# Engineering a minibinder for DNA-binding protein HU-beta

The target is DNA-binding protein HU-beta from Eubacteriales.

Target sequence: METVNKKEFACKIAEKGGFYKKDAVKMTELFWETLLDYLSEGKKVNFYGIGHFELKTVREKEARNPKTGEPCIVPEHRKVKFYSSETLADRIEAE

Starting minibinder: SMRERFREFVKEISGGNPLAVELGDKVFDKMEERFDEKYSEEEKERLAQLVFLAFYLYHPLLVSQIENGMDEEEAAEIIVDAAEKVHNN

Backbone model:
């Protein structure tokens, strides 16, 4: 499966919208920085027709070090989760 | 006109979403209000293209925020600010 990096994504935006690639790269960087700022503030970030991102608290738990196999404690931490909208799911299945 | 081209662009990229169209009109008003006296004609042409791009990227987020109670003027300001920030960097 091929992977698209951030630069390739921005270049596609430029192509689809008729924008300069340099501008699309800069604007994409600003966009993702804005997303990260909102998430850092603890806000849910929703995109119409796509889905939303939010921070979830994951409780402390016992686990194993994947490198050594030894038991360890994973302290409470936060993870970013993405939840797709029904609209996005429908669009993907209609292909 | 530039306003008409922007409105048609907004309709195309948003599928005619009424909130997106309304936001687009406010973005255009804010762009004119803030840029007309601040920038040269050449700079304003470039800034307008950056507003198109900023709208392209930001509108799914901002339409959702408006649906959840964000003031439309605030949403328009975010787009115009993004365009100006890219222009000045």

All structures and outcomes here come from computation, and none from measurement.

## The central helix and a nearby loop

Step 1 makes Q49H and L57A in helix 3 of the starting design, our first reference, and the predicted outcome for target engagement is a loss. Binder Leu57 rests against target Ile13 and Met27, whereas alanine only grazes Met27 and Phe31. Binder position 49 hardly reaches the target with either side chain. Lost hydrophobic packing at 57 is the likelier cause, although the paired substitutions cannot be separated.

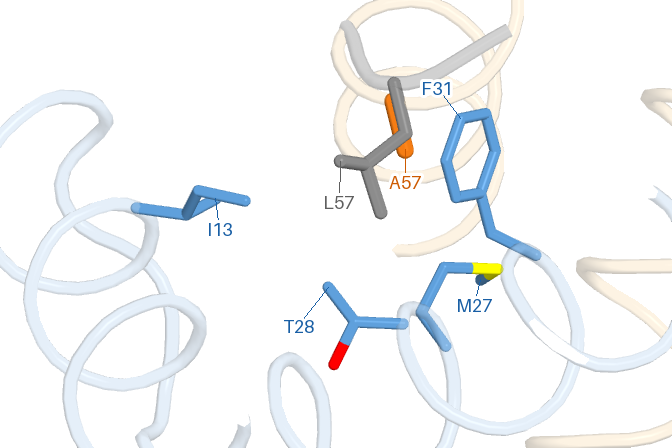
L57A beside target Ile13, Met27, Thr28 and Phe31, with the old side chain gray, the new one orange and target residues blue. Throughout, dashed lines are the polar contacts of just the one model drawn; a bond that most other predictions lack is treated as absent in the text.

Step 2 tests N17F, and the modelled interface binds about as well as before. Asn17, in a binder loop, lies against target Tyr48 and hydrogen-bonds to it. Phenylalanine keeps the packing without the bond, so its larger nonpolar surface may just offset the loss. The reference keeps asparagine.

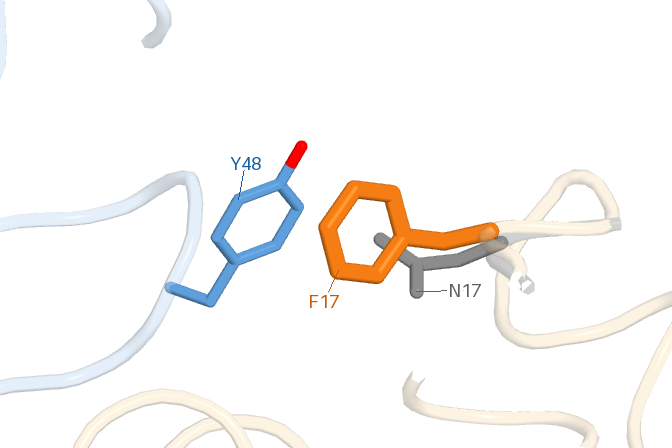
N17F beside target Tyr48.

Should the binder carry E67H, as in step 3, its predicted affinity holds steady. Binder Glu67 only brushes target Tyr48, and histidine finds no lasting contact, so little seems to be at stake. Glutamate stays.

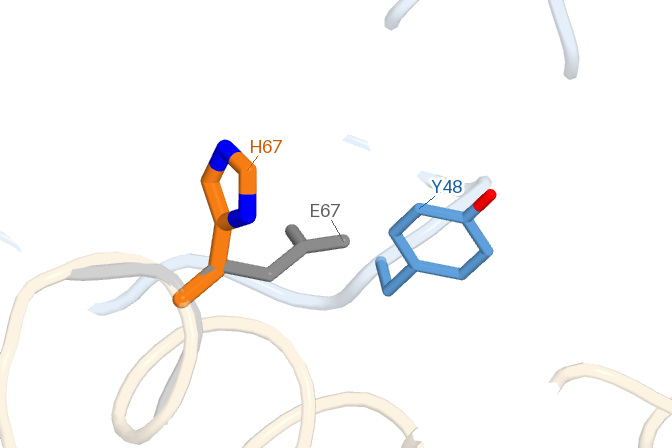
E67H with target Tyr48.

Step 4 introduces A54E, and the computed result is a loss of engagement. Binder Ala54 sits against target Met27. The glutamate variant cannot be placed reliably, so there are no new contacts to interpret. A plausible inference is that a longer, charged side chain fits poorly where a methyl group meets methionine.

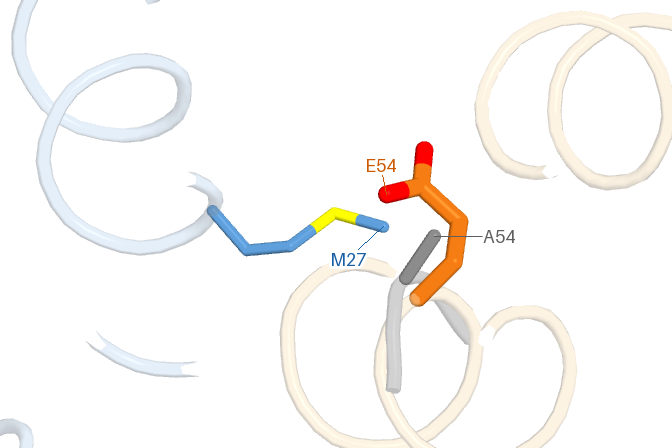
A54E beside target Met27.

With L57V in step 5, the interface is predicted to bind better. Valine keeps leucine's contacts with target Ile13 and Met27 and adds Thr28 and Phe31, while binder Leu61 also comes to rest on target Phe31. Taken with step 1, this suggests a matter of shape: alanine may leave a gap, whereas compact, branched valine fills the space and lets the helix seat better than leucine does. The L57V design becomes the reference.

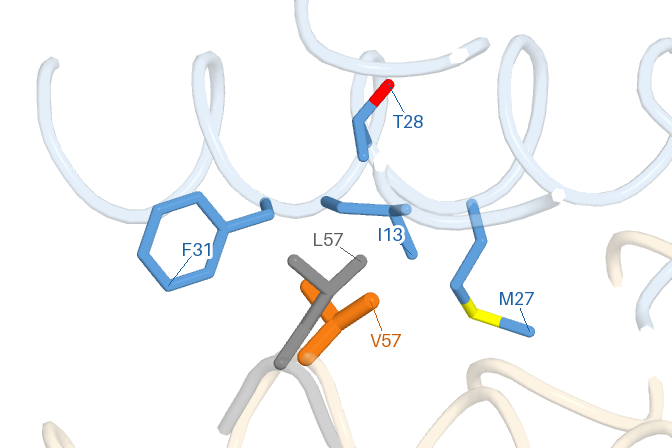
L57V among target Ile13, Met27, Thr28 and Phe31.

## Around target Phe19, Asp23 and Leu30

If the binder takes L53H, as in step 6, its expected affinity falls sharply. Binder Leu53 nestles among target Phe19, Asp23, Ala24 and Met27. Histidine touches the same residues, but binder Phe9 and Phe52 lose target Phe19, and binder Val57 loses target Thr28. Binder Val86 does gain contact with target Asp23. A rigid, polar ring probably suits this largely nonpolar site poorly and unsettles its neighbors.

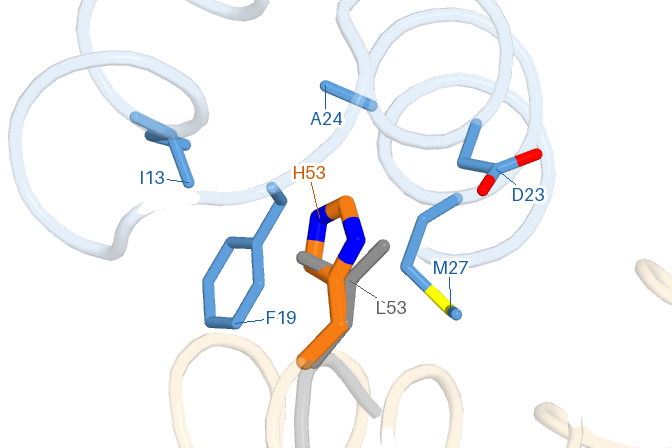
L53H among target Ile13, Phe19, Asp23, Ala24 and Met27.

Step 7 places K85L in helix 4, and the predicted outcome is weaker engagement. Both lysine and leucine lie against target Leu30, so the contacts do not explain the loss. Lysine can already pack through its hydrocarbon stem, and making it fully hydrophobic need not help. The reference retains Lys85.

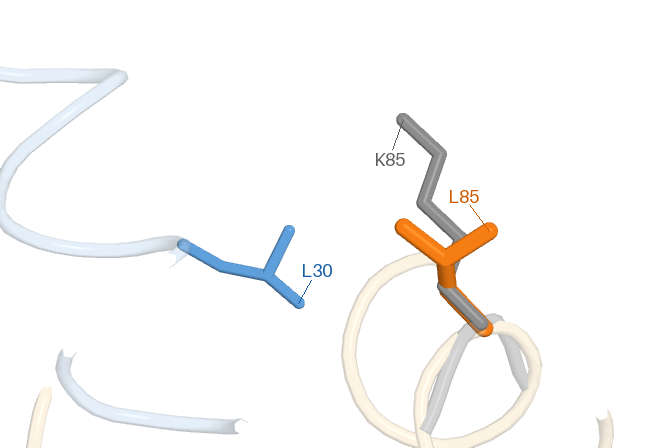
K85L beside target Leu30.

For the L50I and A82I variant of step 8, the modelled interface binds worse. Binder position 50 stays against target Asp23, while Ile82 presses on target Met27, which alanine scarcely reached. Binder Arg46 and Tyr58 pick up target Tyr20 and Met27, respectively, but the arginine also nears the like charge of target Lys22. Meanwhile, binder Val57 loses target Ile13 and Thr28, and binder Leu61 loses target Phe31. The isoleucines may shift the central helix unfavorably, though neither can be blamed alone.

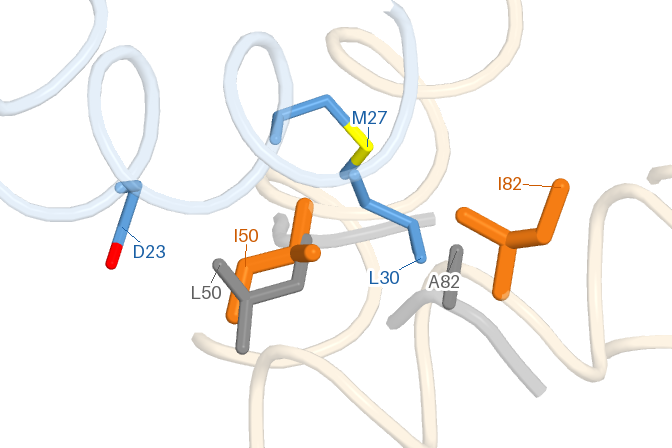
L50I and A82I with target Asp23, Met27 and Leu30.

Should the binder carry L53M, in step 9, its predicted affinity falls. Methionine retains leucine's target partners, and binder Val86 gains target Asp23. However, binder Phe9 and Tyr56 part from target Phe19, and binder Val57 from target Thr28. The penalty is milder than with histidine, suggesting that both hydrophobicity and leucine's branched shape matter here. Leu53 stays.

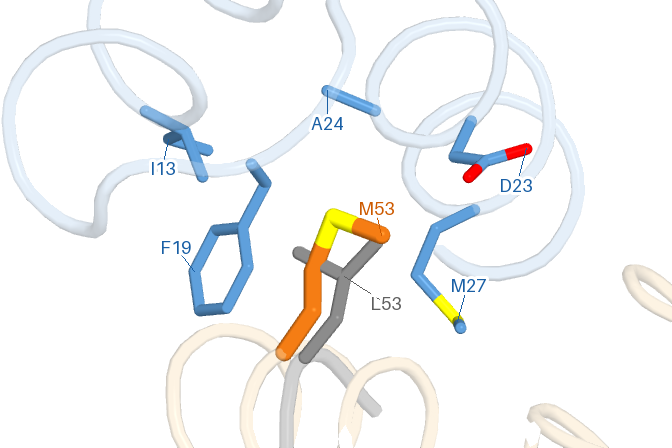
L53M among target Ile13, Phe19, Asp23, Ala24 and Met27.

Step 10 combines R46D and Y56S, and the computed outcome for engagement is a loss. Binder Arg46 forms a salt bridge with target Asp23, whereas aspartate, shorter and of the same charge as that partner, makes no stable contact. Serine at 56 keeps only a trace of tyrosine's packing against target Phe19. Binder Phe9, Val57 and Leu61 also lose target Phe19, Thr28 and Phe31, respectively. The charge reversal, the missing ring or both could be responsible, and neither substitution is kept.

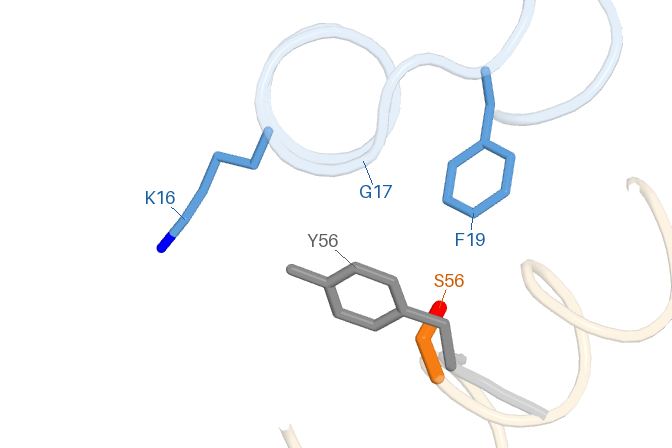
Y56S near target Lys16, Gly17 and Phe19.

With R46H in step 11, the interface is expected to bind much as the reference does. A hydrogen bond to target Asp23 replaces the salt bridge, while binder Val57 loses target Ile13 and Thr28, and binder Leu61 loses target Phe31. A polar link to Asp23 may therefore suffice. The same packing losses appear in step 8, so they are unlikely to explain that result alone. Arg46 remains.

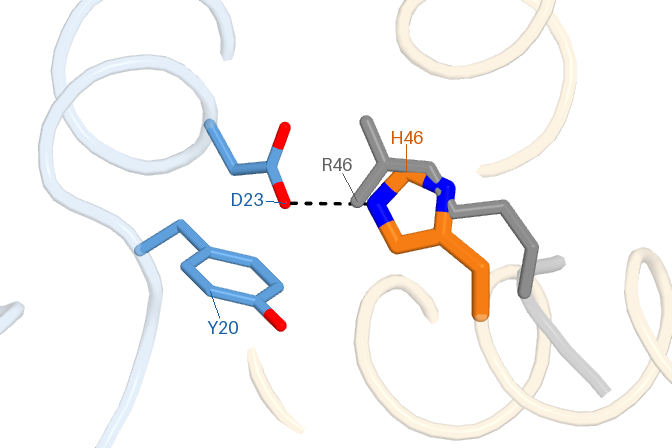
R46H beside target Tyr20 and Asp23.

## The periphery and the target's aromatic patches

If the binder carries E72V, as in step 12, its computed affinity is essentially unchanged. Neither glutamate nor valine at this helix 4 position touches the target consistently, which probably accounts for the indifference. The substitution is not carried forward.

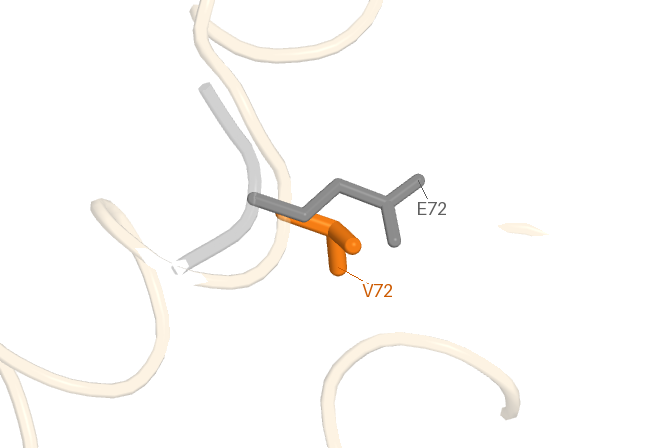
E72V, with no target residue near enough to be drawn.

Step 13 pairs Y58F with P60L, and the predicted outcome for engagement is an improvement. Binder Tyr58 leans on target Phe31 and hydrogen-bonds to its backbone. Phenylalanine gives up that bond but lies across target Met27, Leu30 and Phe31. At binder position 60, leucine extends proline's packing from target Phe47 to Tyr48 and Ile50, and preserves the backbone hydrogen bond with Tyr48.

Elsewhere, target Tyr48 trades packing with binder Asn17 for packing with binder Glu67, and binder Val57 loses target Ile13 and Thr28. Broader nonpolar coverage plausibly outweighs these losses, but the credit belongs to the pair. Both substitutions join L57V in the reference.

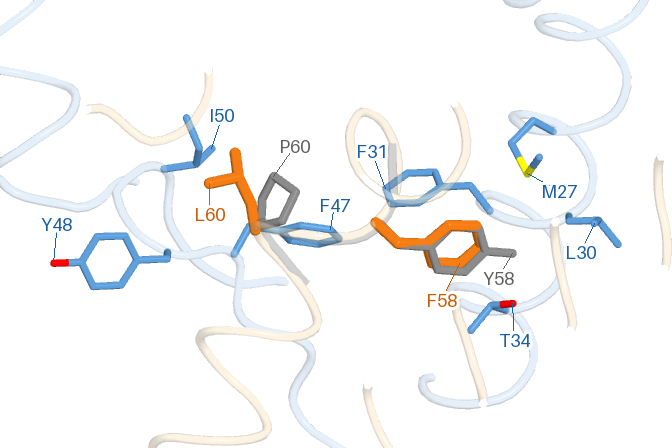
Y58F and P60L with target Met27, Leu30, Phe31, Thr34, Phe47, Tyr48 and Ile50.

For the Y56G and A83V variant of step 14, modelled binding is about the same. Glycine removes the contacts of binder Tyr56 with target Ile13 and Phe19, and binder Phe9 also leaves Phe19. Binder position 83 only skims target Met27 as either alanine or valine. Unless valine compensates, the ring at 56 appears dispensable, which tentatively points to R46D as the problem in step 10. The reference is unchanged.

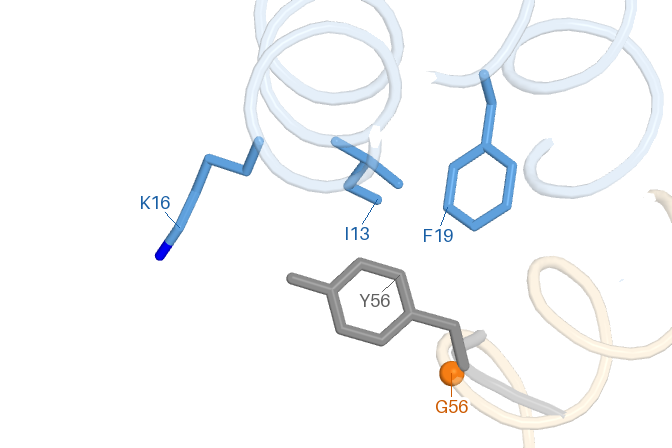
Y56G near target Ile13, Lys16 and Phe19.

## Along helix 3, from target Asn46 to Phe19

Should the binder carry S64G, as in step 15, its predicted affinity rises. Binder Ser64 rests against target Asn46 and hydrogen-bonds to it, whereas glycine bonds to that residue through its backbone. Binder Asn17 regains its packing with target Tyr48, and binder Val57 recovers target Ile13 and Thr28, although binder Leu60 loses target Phe47. Glycine usually costs helix stability, but here removing the side chain may let the helix settle closer to the target strand. S64G enters the reference.

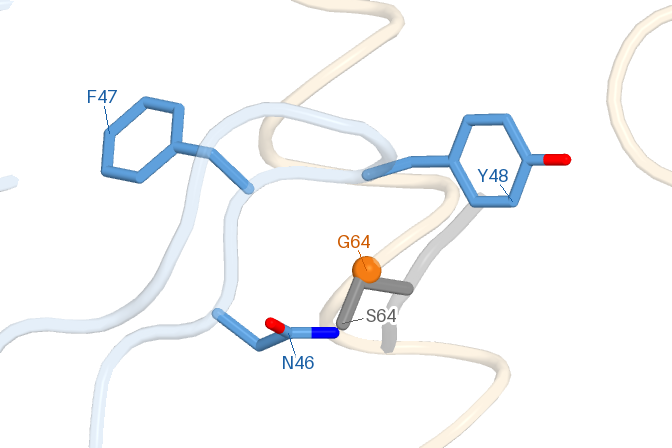
S64G beside target Asn46, Phe47 and Tyr48.

Step 16 makes L61M, and the computed outcome is no appreciable change in engagement. Methionine keeps leucine's contacts with target Phe31, Tyr38 and Phe47 and reaches Val45, which binder Gln65 now touches too. This aromatic patch seems to accept either hydrophobic side chain, with no evident benefit from the extra reach. Leu61 stays.

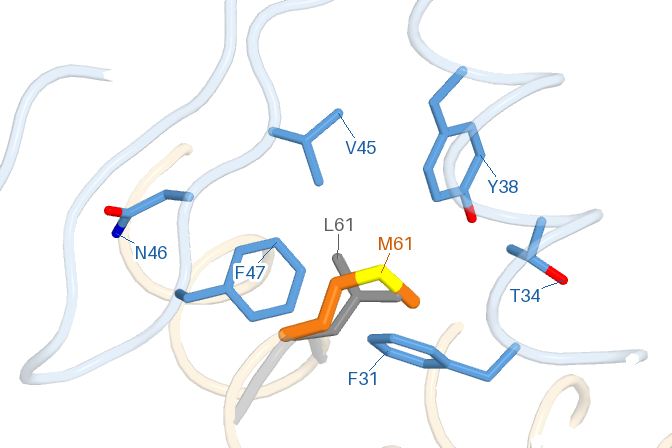
L61M among target Phe31, Thr34, Tyr38, Val45, Asn46 and Phe47.

With Q49R in step 17, the interface is predicted to bind about equally well. Glutamine and arginine both merely graze target Phe19, and the reference keeps glutamine. This tolerance fits the idea that L57A causes the loss in step 1, although Q49H is never tested alone.

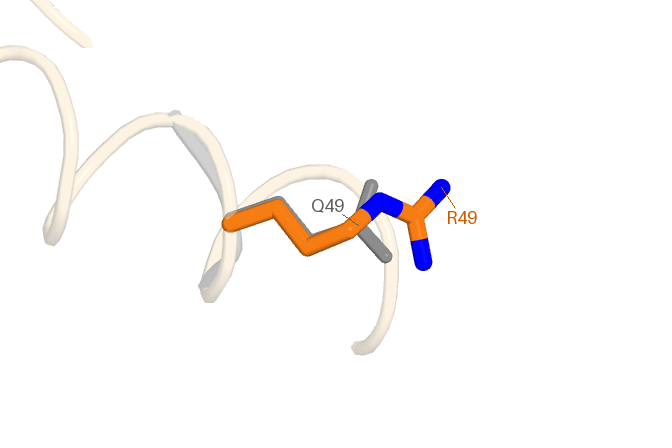
Q49R, with no target residue close enough to be shown.

## The whole interface

The best design carries L57V, Y58F, P60L and S64G. It is predicted to bind far better than the starting design, and its interface is modelled with confidence.

Final minibinder: SMRERFREFVKEISGGNPLAVELGDKVFDKMEERFDEKYSEEEKERLAQLVFLAFYVFHLLLVGQIENGMDEEEAAEIIVDAAEKVHNN

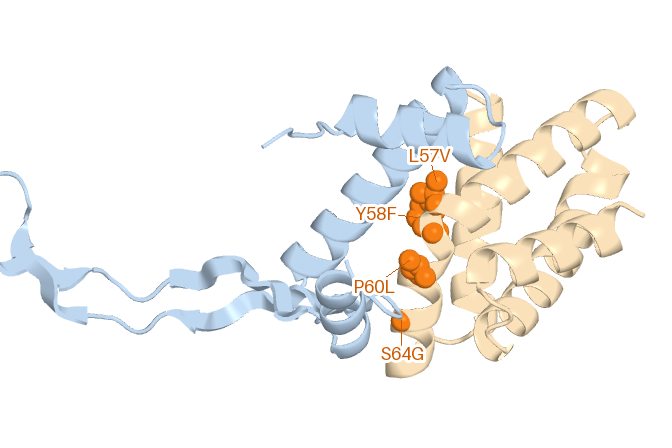
The final complex, with the target pale blue, the binder pale orange and the side chains that differ from the start as orange spheres.

The predictions favor a hydrophobic face on binder helix 3, closely fitted to the target surface around Phe19, Met27 and Phe31. That means leucine at 53, a small residue such as alanine at 54, and compact valine at 57. Phenylalanine at 58 and leucine at 60 are favored as a pair, and position 61 accepts leucine or methionine against the target's aromatic rings. At the target strand and adjoining loop, glycine is preferred to serine at binder position 64, and the backbones of 60 and 64 hydrogen-bond to target Tyr48 and Asn46, respectively.

Around this core, the predictions favor a partner for target Asp23 at binder position 46, either arginine or histidine, and lysine over leucine at 85. Binder positions 17, 49, 67 and 72 tolerate the single substitutions tried, and 56 may be tolerant too. The changes to avoid are histidine or methionine at 53, glutamate at 54, and the combinations that include alanine at 57, aspartate at 46, or isoleucines at 50 and 82. Overall, the modelled interface appears to reward side chains that fit its shape more than added bulk or hydrophobicity alone.